The target is an addiction module antitoxin from Cyanophyceae, or possibly one domain of it.

Target sequence: MVEIRFTEPFRKRIKKLAKRYRSIQKDIAPIIKQLQEGILIGEQITDIKATVFKVRAKNSDIPSGKSGGYRLIYQVISPTLILLLVIYAKSDQITISSTEIKRLIQETFNQ

Starting nanobody, numbered sequentially along the chain: QVQLVESGGGLVQPGRSLRLSCAASGYTVSLYTTAWYRQAPGKQRELVASISSTGRTNYADSVKGRFTISRDNGKNTVYLQMNSLKPEDTAVYYCNVDLFDYWGQGTQVTVSS

Predicted structure:
């Protein structure tokens, strides 16, 4: 069983998203469950020294056929600990830079 | 749609016990932190206890040693065992999913002689 921690930047973003997208819990639940089981889903971000992944989740609150969904960025700290660093809706933000991800990692470390 | 339904409240004498239940639907209790809050009339809502996805628990100082939060993943239910109840525990008790700010409707606990 892997511990999943939701960092303060992640919590802040998901609370805002949850106000607009009422099904967000259902949409991200499969991802959280797989991570708790130790399944490292998504694509590794290779230009960052830390072990960081980007994963897509559907957004069931937007019409079918529209480009979108959520992106979650997570960091593997140990075999038993994963930090969720950030979530964004593709409709709000096209991508997130490696520089911003590195900054979020540093902020989480200082906390 | 997420629903959190609290039950188990009631009127009890000081020193007695109650067990509150928070039955969740549309939400899996083992994925997130679930918390119990309480609100007495004219007071701010306060955190009572929380349980994380891995089972780590936290308690307010005023209830430590008397209250126990627990979870049954098979029933998708979170419990609050309340022992040695005092009049100052009188409140409406709510369960909450911290990450998404989902709340139940609450259950009344009244401790009075």

All structures and binding effects described here come from computational prediction, not from laboratory tests.

Round 1 makes two CDR1 mutations, V29I and T33Q, and the binder is predicted to hold the target more firmly. Neither position keeps steady contact with the target before or after, so any benefit is presumably indirect, perhaps through the shape of the loop. Their contributions cannot be separated, and both enter the baseline.

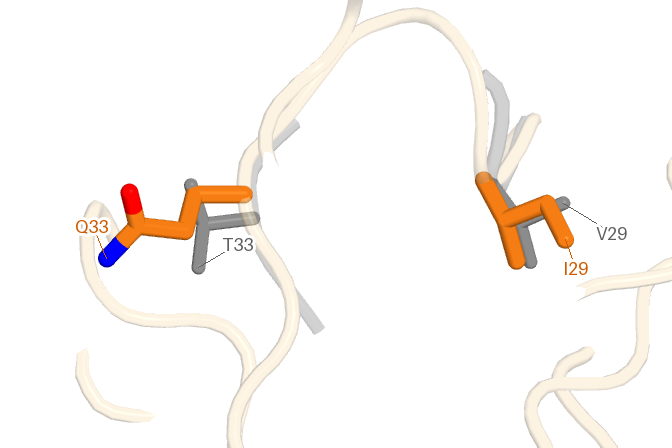
V29I and T33Q, with no target residue near enough to draw; close-ups show old side chains in gray, new ones in orange and target residues in blue. Throughout, dashed lines are the polar contacts of just the one model drawn; the description keeps to bonds found in a majority of the models.

For S52T in CDR2, the predicted binding outcome against the baseline is a wash. Ser52 has no lasting contact, and threonine, larger by a methyl group, only grazes the target's Glu3. So light a touch apparently adds little, and Ser52 stays.

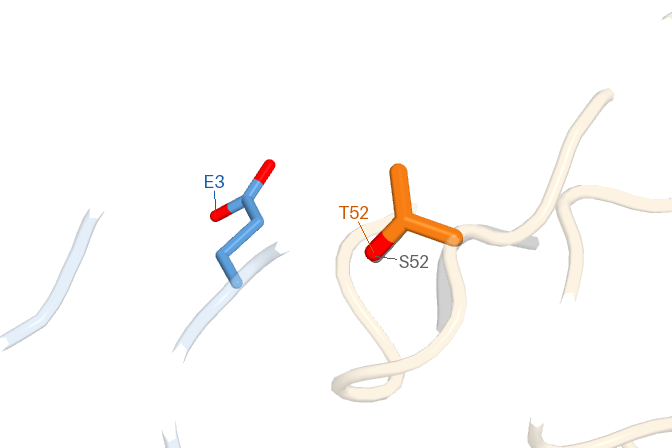
S52T beside the target's Glu3.

If the binder takes on F100Y in CDR3, its engagement with the target will likely be severely impaired. Phe100 rests against the target's Ile14, Ile24, Gln25 and Ile28, whereas the variant cannot be placed with confidence. Tyrosine adds only a hydroxyl, which may be too polar or too long for this isoleucine-rich patch.

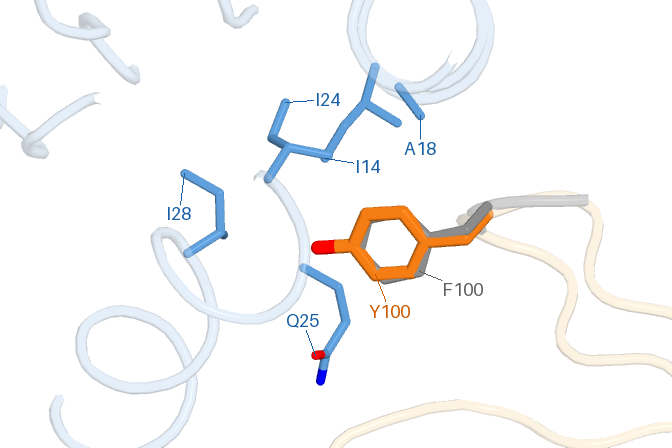
F100Y among the target's Ile14, Ala18, Ile24, Gln25 and Ile28.

With F100V, the binder is predicted to grip far less firmly, and no reliable complex emerges. Valine is nonpolar but much shorter, and probably cannot span the target isoleucines that the ring covers. Hydrophobicity alone seems insufficient here, and Phe100 remains.

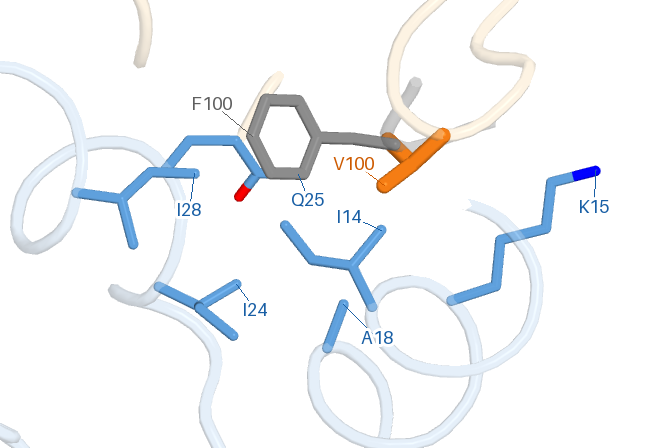
F100V with the target's Ile14, Ile24, Gln25 and Ile28.

Round 5 tries D98Y in CDR3, a predicted loss relative to the baseline. Asp98 forms a salt bridge with the target's Arg11, while tyrosine simply lies against that arginine. A bulky, neutral ring appears to be a poor trade for a compact carboxylate, though size and charge could each be responsible.

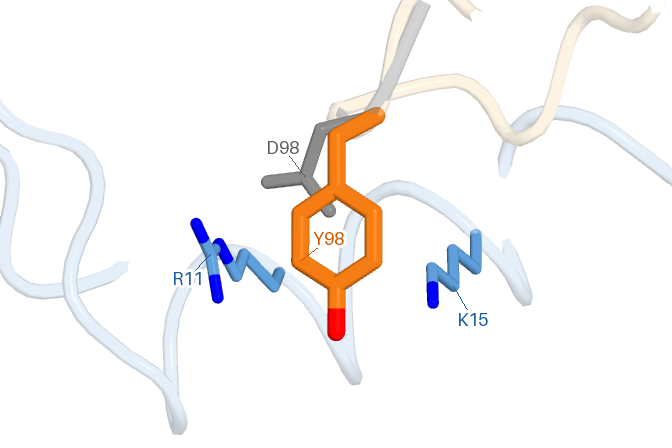
D98Y near the target's Arg11 and Lys15.

Should the binder carry D98E instead, its engagement is expected to be preserved. Glutamate keeps the negative charge and the salt bridge to the target's Arg11, whose long, flexible side chain can presumably adjust to the extra methylene. With nothing gained, the baseline keeps Asp98.

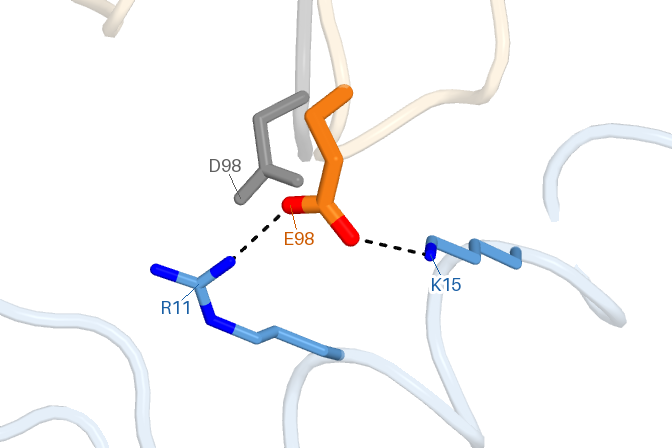
D98E near the target's Arg11 and Lys15.

With D98T and L99Y together in CDR3, the modelled hold on the target is much weaker. In the baseline, Asp98 pairs with the target's Arg11, and Leu99 nestles among its Phe6, Phe10, Arg11 and Ile14. The variant has no dependable pose. Threonine removes the charge and tyrosine may crowd a mostly nonpolar site, but neither can be singled out.

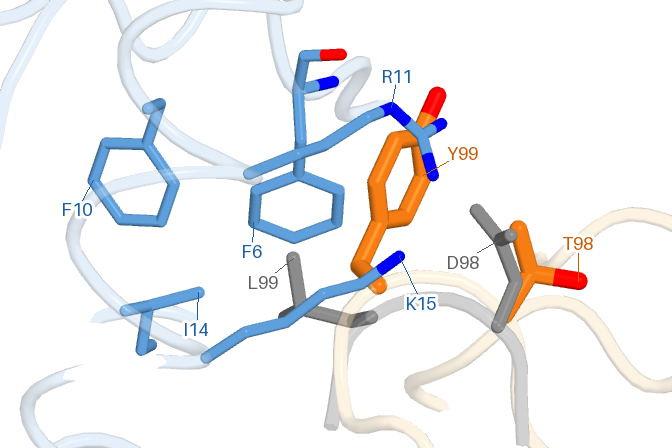
D98T and L99Y laid onto the earlier design's pose, with the target's Phe6, Phe10, Arg11, Ile14 and Lys15.

The computed result for Y32Q in CDR1 is a large loss. The binder's Tyr32 both leans on the target's Gln25 and hydrogen-bonds to it, and with glutamine the binding position becomes uncertain. Glutamine can also form hydrogen bonds, which suggests that the ring's broad surface and rigid reach matter.

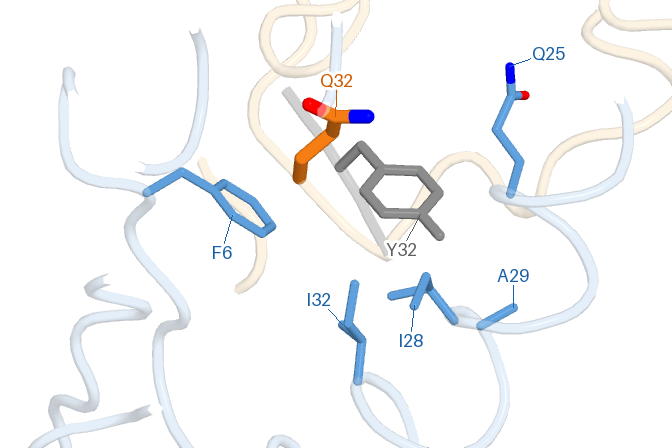
Y32Q with the target's Phe6, Gln25, Ile28, Ala29 and Ile32.

Round 9 combines D98E with F100L, and engagement will likely be badly impaired. The prediction settles on no trustworthy pose, so the new contacts are unknown. Since D98E alone is neutral on this same baseline, F100L is the likelier cause. Leucine, like valine, may lack the size and flat face needed against the target's Ile14, Ile24 and Ile28.

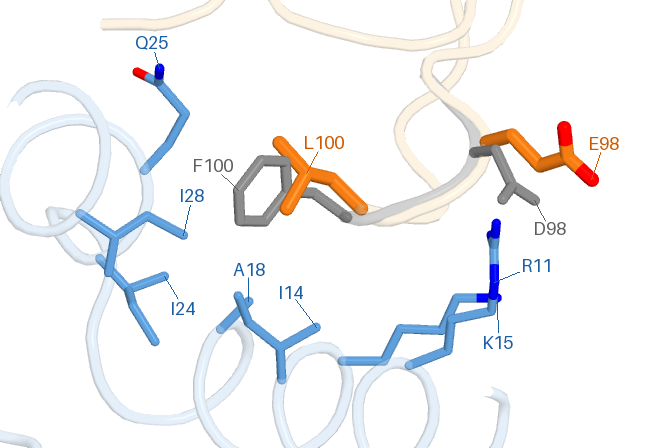
D98E and F100L laid onto the earlier design's pose, with the target's Arg11, Ile14, Ile24, Gln25 and Ile28.

With D101Y in CDR3, the binder is expected to hold on far less firmly. Asp101 sits against the target's Lys15, and the tyrosine variant yields no convincing complex. A small acid plausibly suits this basic neighbor better than a large ring does, or it may help shape the loop next to Phe100.

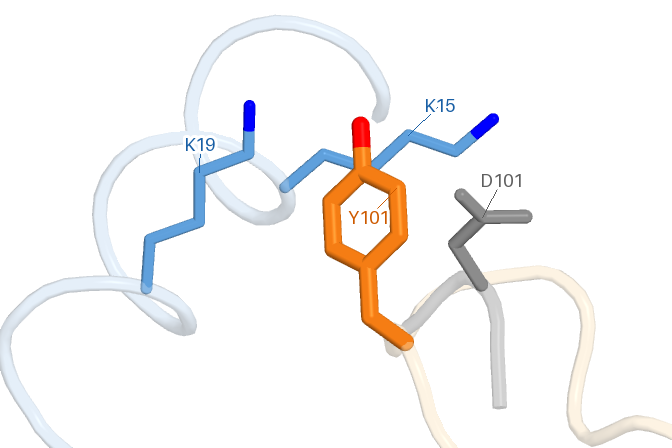
D101Y near the target's Lys15 and Lys19.

For S30V in CDR1, the predicted comparison with the baseline comes out even. Serine and valine both hydrogen-bond to the target's Gln36 through the binder's backbone. That bond does not use the side chain, which probably explains the tolerance. Ser30 is retained.

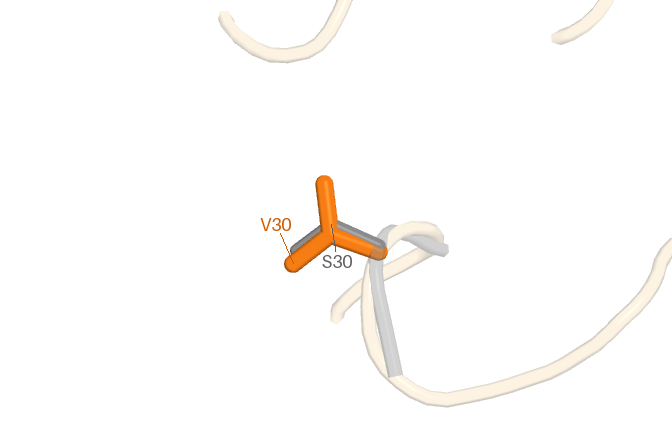
S30V, with no target residue close enough to be drawn.

If the binder takes on T28D in CDR1, its engagement will likely be enhanced. Neither threonine nor aspartate touches the target consistently, so direct contacts do not explain the result. The negative charge might be drawn toward basic target residues such as Lys33, or might steady the loop. Asp28 joins Ile29 and Gln33 in the binder's baseline.

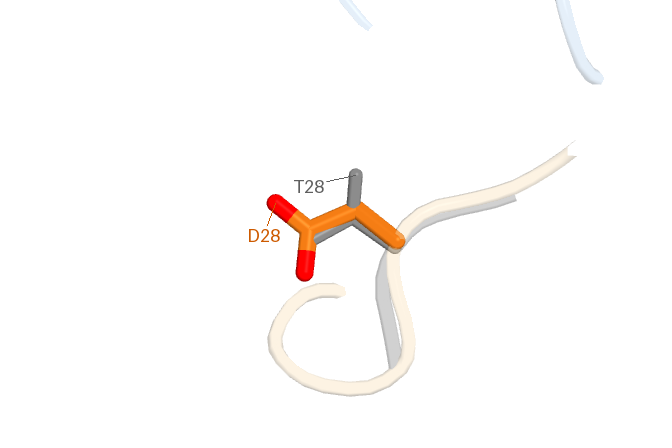
T28D, with no target residue within drawing range.

Round 13 pairs L99M with Y102V in CDR3, and the predicted hold is much weaker. Met99 keeps leucine's contacts with the target's Phe6, Phe10 and Ile14 but not Arg11, and Val102 no longer reaches the target's Gln25. The binder's Tyr32 also loses its packing and hydrogen bond with Gln25, and Ser30 its bond to the target's Gln36.

New contacts appear, from the binder's Val2 to Gln25, from its Asp98 backbone to Arg11, and as a salt bridge from its Asp101 to the target's Lys15, but they evidently do not compensate. The binder seems to shift at CDR1's expense, and either mutation could be responsible.

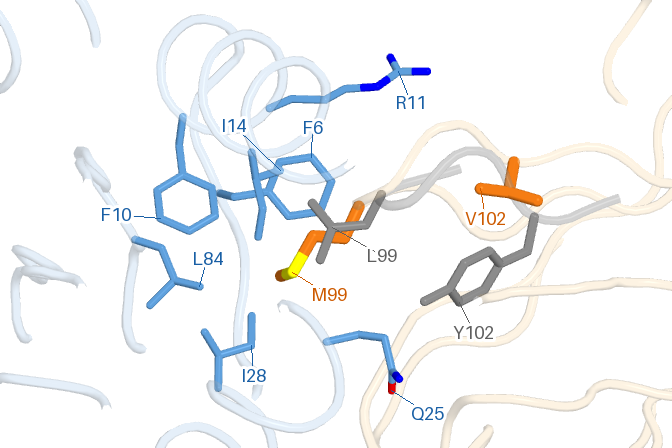
L99M and Y102V with the target's Phe6, Phe10, Arg11, Ile14, Gln25 and Ile28.

Measured against the baseline in the model, T54K in CDR2 is a loss. Lysine lies against the target's Glu3, as threonine does, without forming the salt bridge their charges might suggest. The binder's Arg56 already pairs with Glu3 and sits near the target's Arg5, so more positive charge may be unwelcome here.

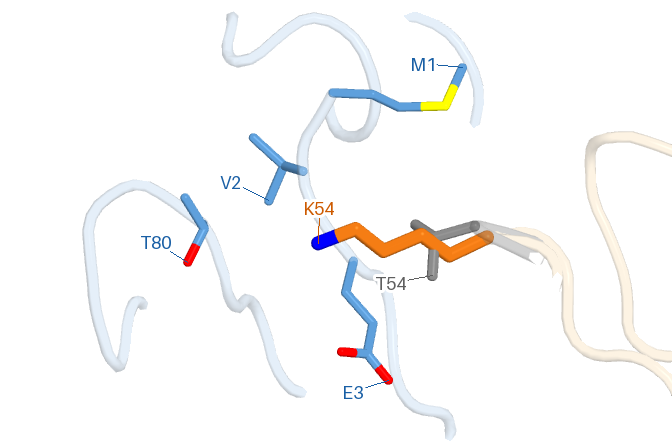
T54K near the target's Met1, Val2, Glu3 and Thr80.

With D98N and L99P, engagement is expected to be preserved. Asn98 gives up the salt bridge and only brushes the target's Phe6 and Arg11, while Pro99 meets the same target residues as leucine: Phe6, Phe10, Arg11 and Ile14. The salt bridge is thus dispensable in this combination. Proline's compact, nonpolar ring may compensate by stiffening the loop, but it is not tested alone. Neither mutation is adopted.

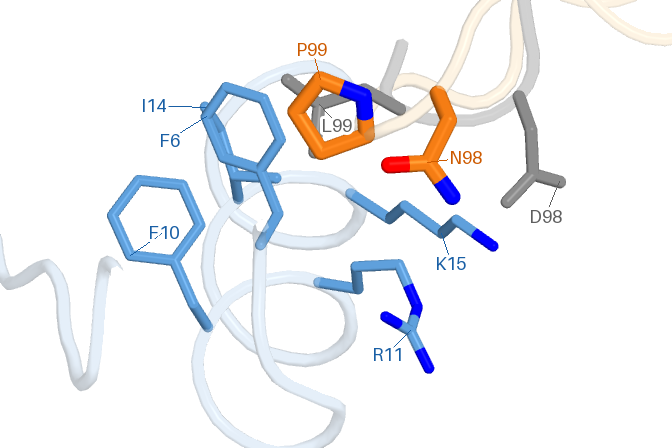
D98N and L99P with the target's Phe6, Phe10, Arg11, Ile14 and Lys15.

With Y32P and T54E, the binder's predicted grip is far weaker, and its placement is unresolved. Proline removes the ring that contacts the target's Phe6 and Gln25, along with the hydrogen bond to Gln25. Glu54 would bring a like charge next to the target's Glu3. The first echoes Y32Q, but both could contribute.

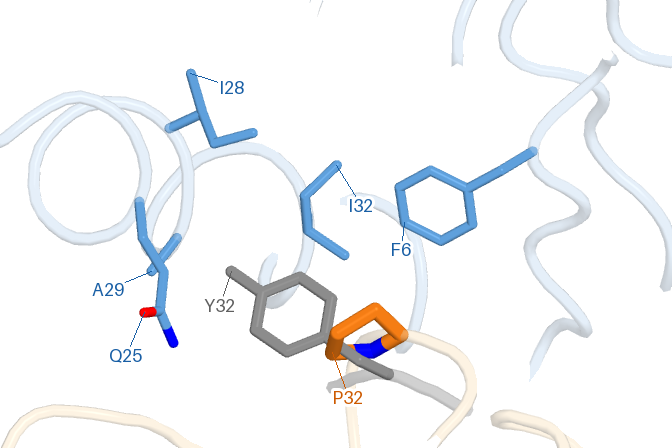
Y32P with the target's Phe6, Gln25, Ile28, Ala29 and Ile32.

Round 17 brings L31V in CDR1 and Y102F in CDR3, and the computed outcome is a loss. Val31 still meets the target's Ala29, Ile32 and Lys33, and Phe102 still meets its Gln25, but the surroundings rearrange. The binder's Tyr27 leaves Gln25, Phe100 loses the target's Ile28, and Tyr32 moves its hydrogen bond to the Gln25 backbone.

Meanwhile the binder's Gly26 backbone bonds to Gln25, and its Asp28 forms a salt bridge with the target's Lys33. These polar gains apparently fail to offset the lost packing, which cannot be assigned to one mutation.

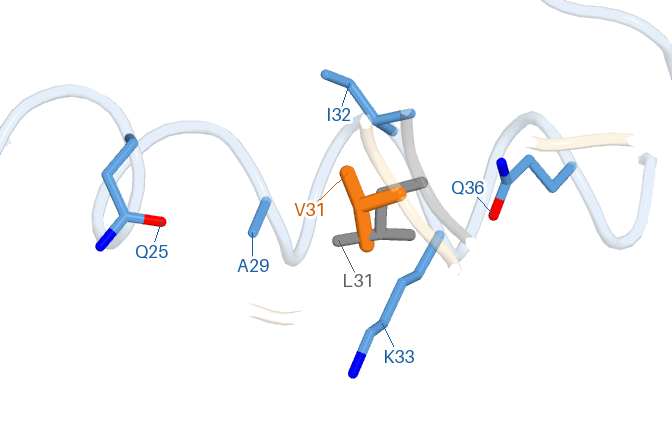
L31V with the target's Gln25, Ala29, Ile32, Lys33 and Gln36.

If the binder takes on D28I and D98E, its engagement will likely be greatly impaired. Glu98 forms salt bridges with both Arg11 and Lys15 of the target, and binder position 28 still has no stable contact, so the contacts do not account for the drop. D98E is neutral on the earlier baseline, which points toward the removal of Asp28 and fits the gain from T28D.

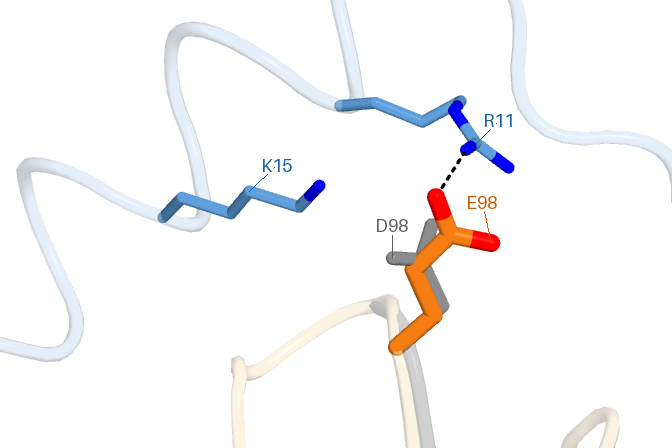
D98E with the target's Arg11 and Lys15.

The best design overall is the round 12 baseline, carrying T28D, V29I and T33Q. It is predicted to bind far better than the starting nanobody, and its modelled interface is moderately confident.

Final sequence: QVQLVESGGGLVQPGRSLRLSCAASGYDISLYQTAWYRQAPGKQRELVASISSTGRTNYADSVKGRFTISRDNGKNTVYLQMNSLKPEDTAVYYCNVDLFDYWGQGTQVTVSS

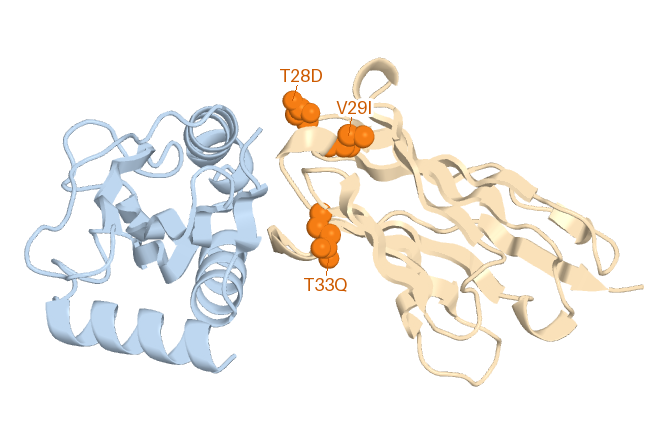
The final complex, with the target in pale blue, the binder in pale orange and side chains that differ from the start as orange spheres.

The predictions favor a binder that covers the target's largely helical, nonpolar face closely. Binder position 100 wants phenylalanine against the target's Ile14, Ile24 and Ile28. Position 99 suits an aliphatic side chain against the target's Phe6, Phe10 and Ile14, either leucine or, alongside Asn98, proline. The target's Gln25 is best surrounded by the binder's Tyr27, Tyr32 and Tyr102, with Leu31 covering the target's Ala29, Ile32 and Lys33.

Around this core, the predictions favor an acid at binder position 98 facing Arg11, aspartate at 101 near Lys15, and Thr54 and Arg56 beside Glu3. Positions 30 and 52 tolerate the small changes tried. The gains all come from CDR1 residues without steady target contact: Asp28, and Ile29 with Gln33. The changes to avoid are shrinking or hydroxylating Phe100, replacing Tyr32, putting tyrosine at 98 or 101, putting lysine at 54, and trading established packing for extra salt bridges.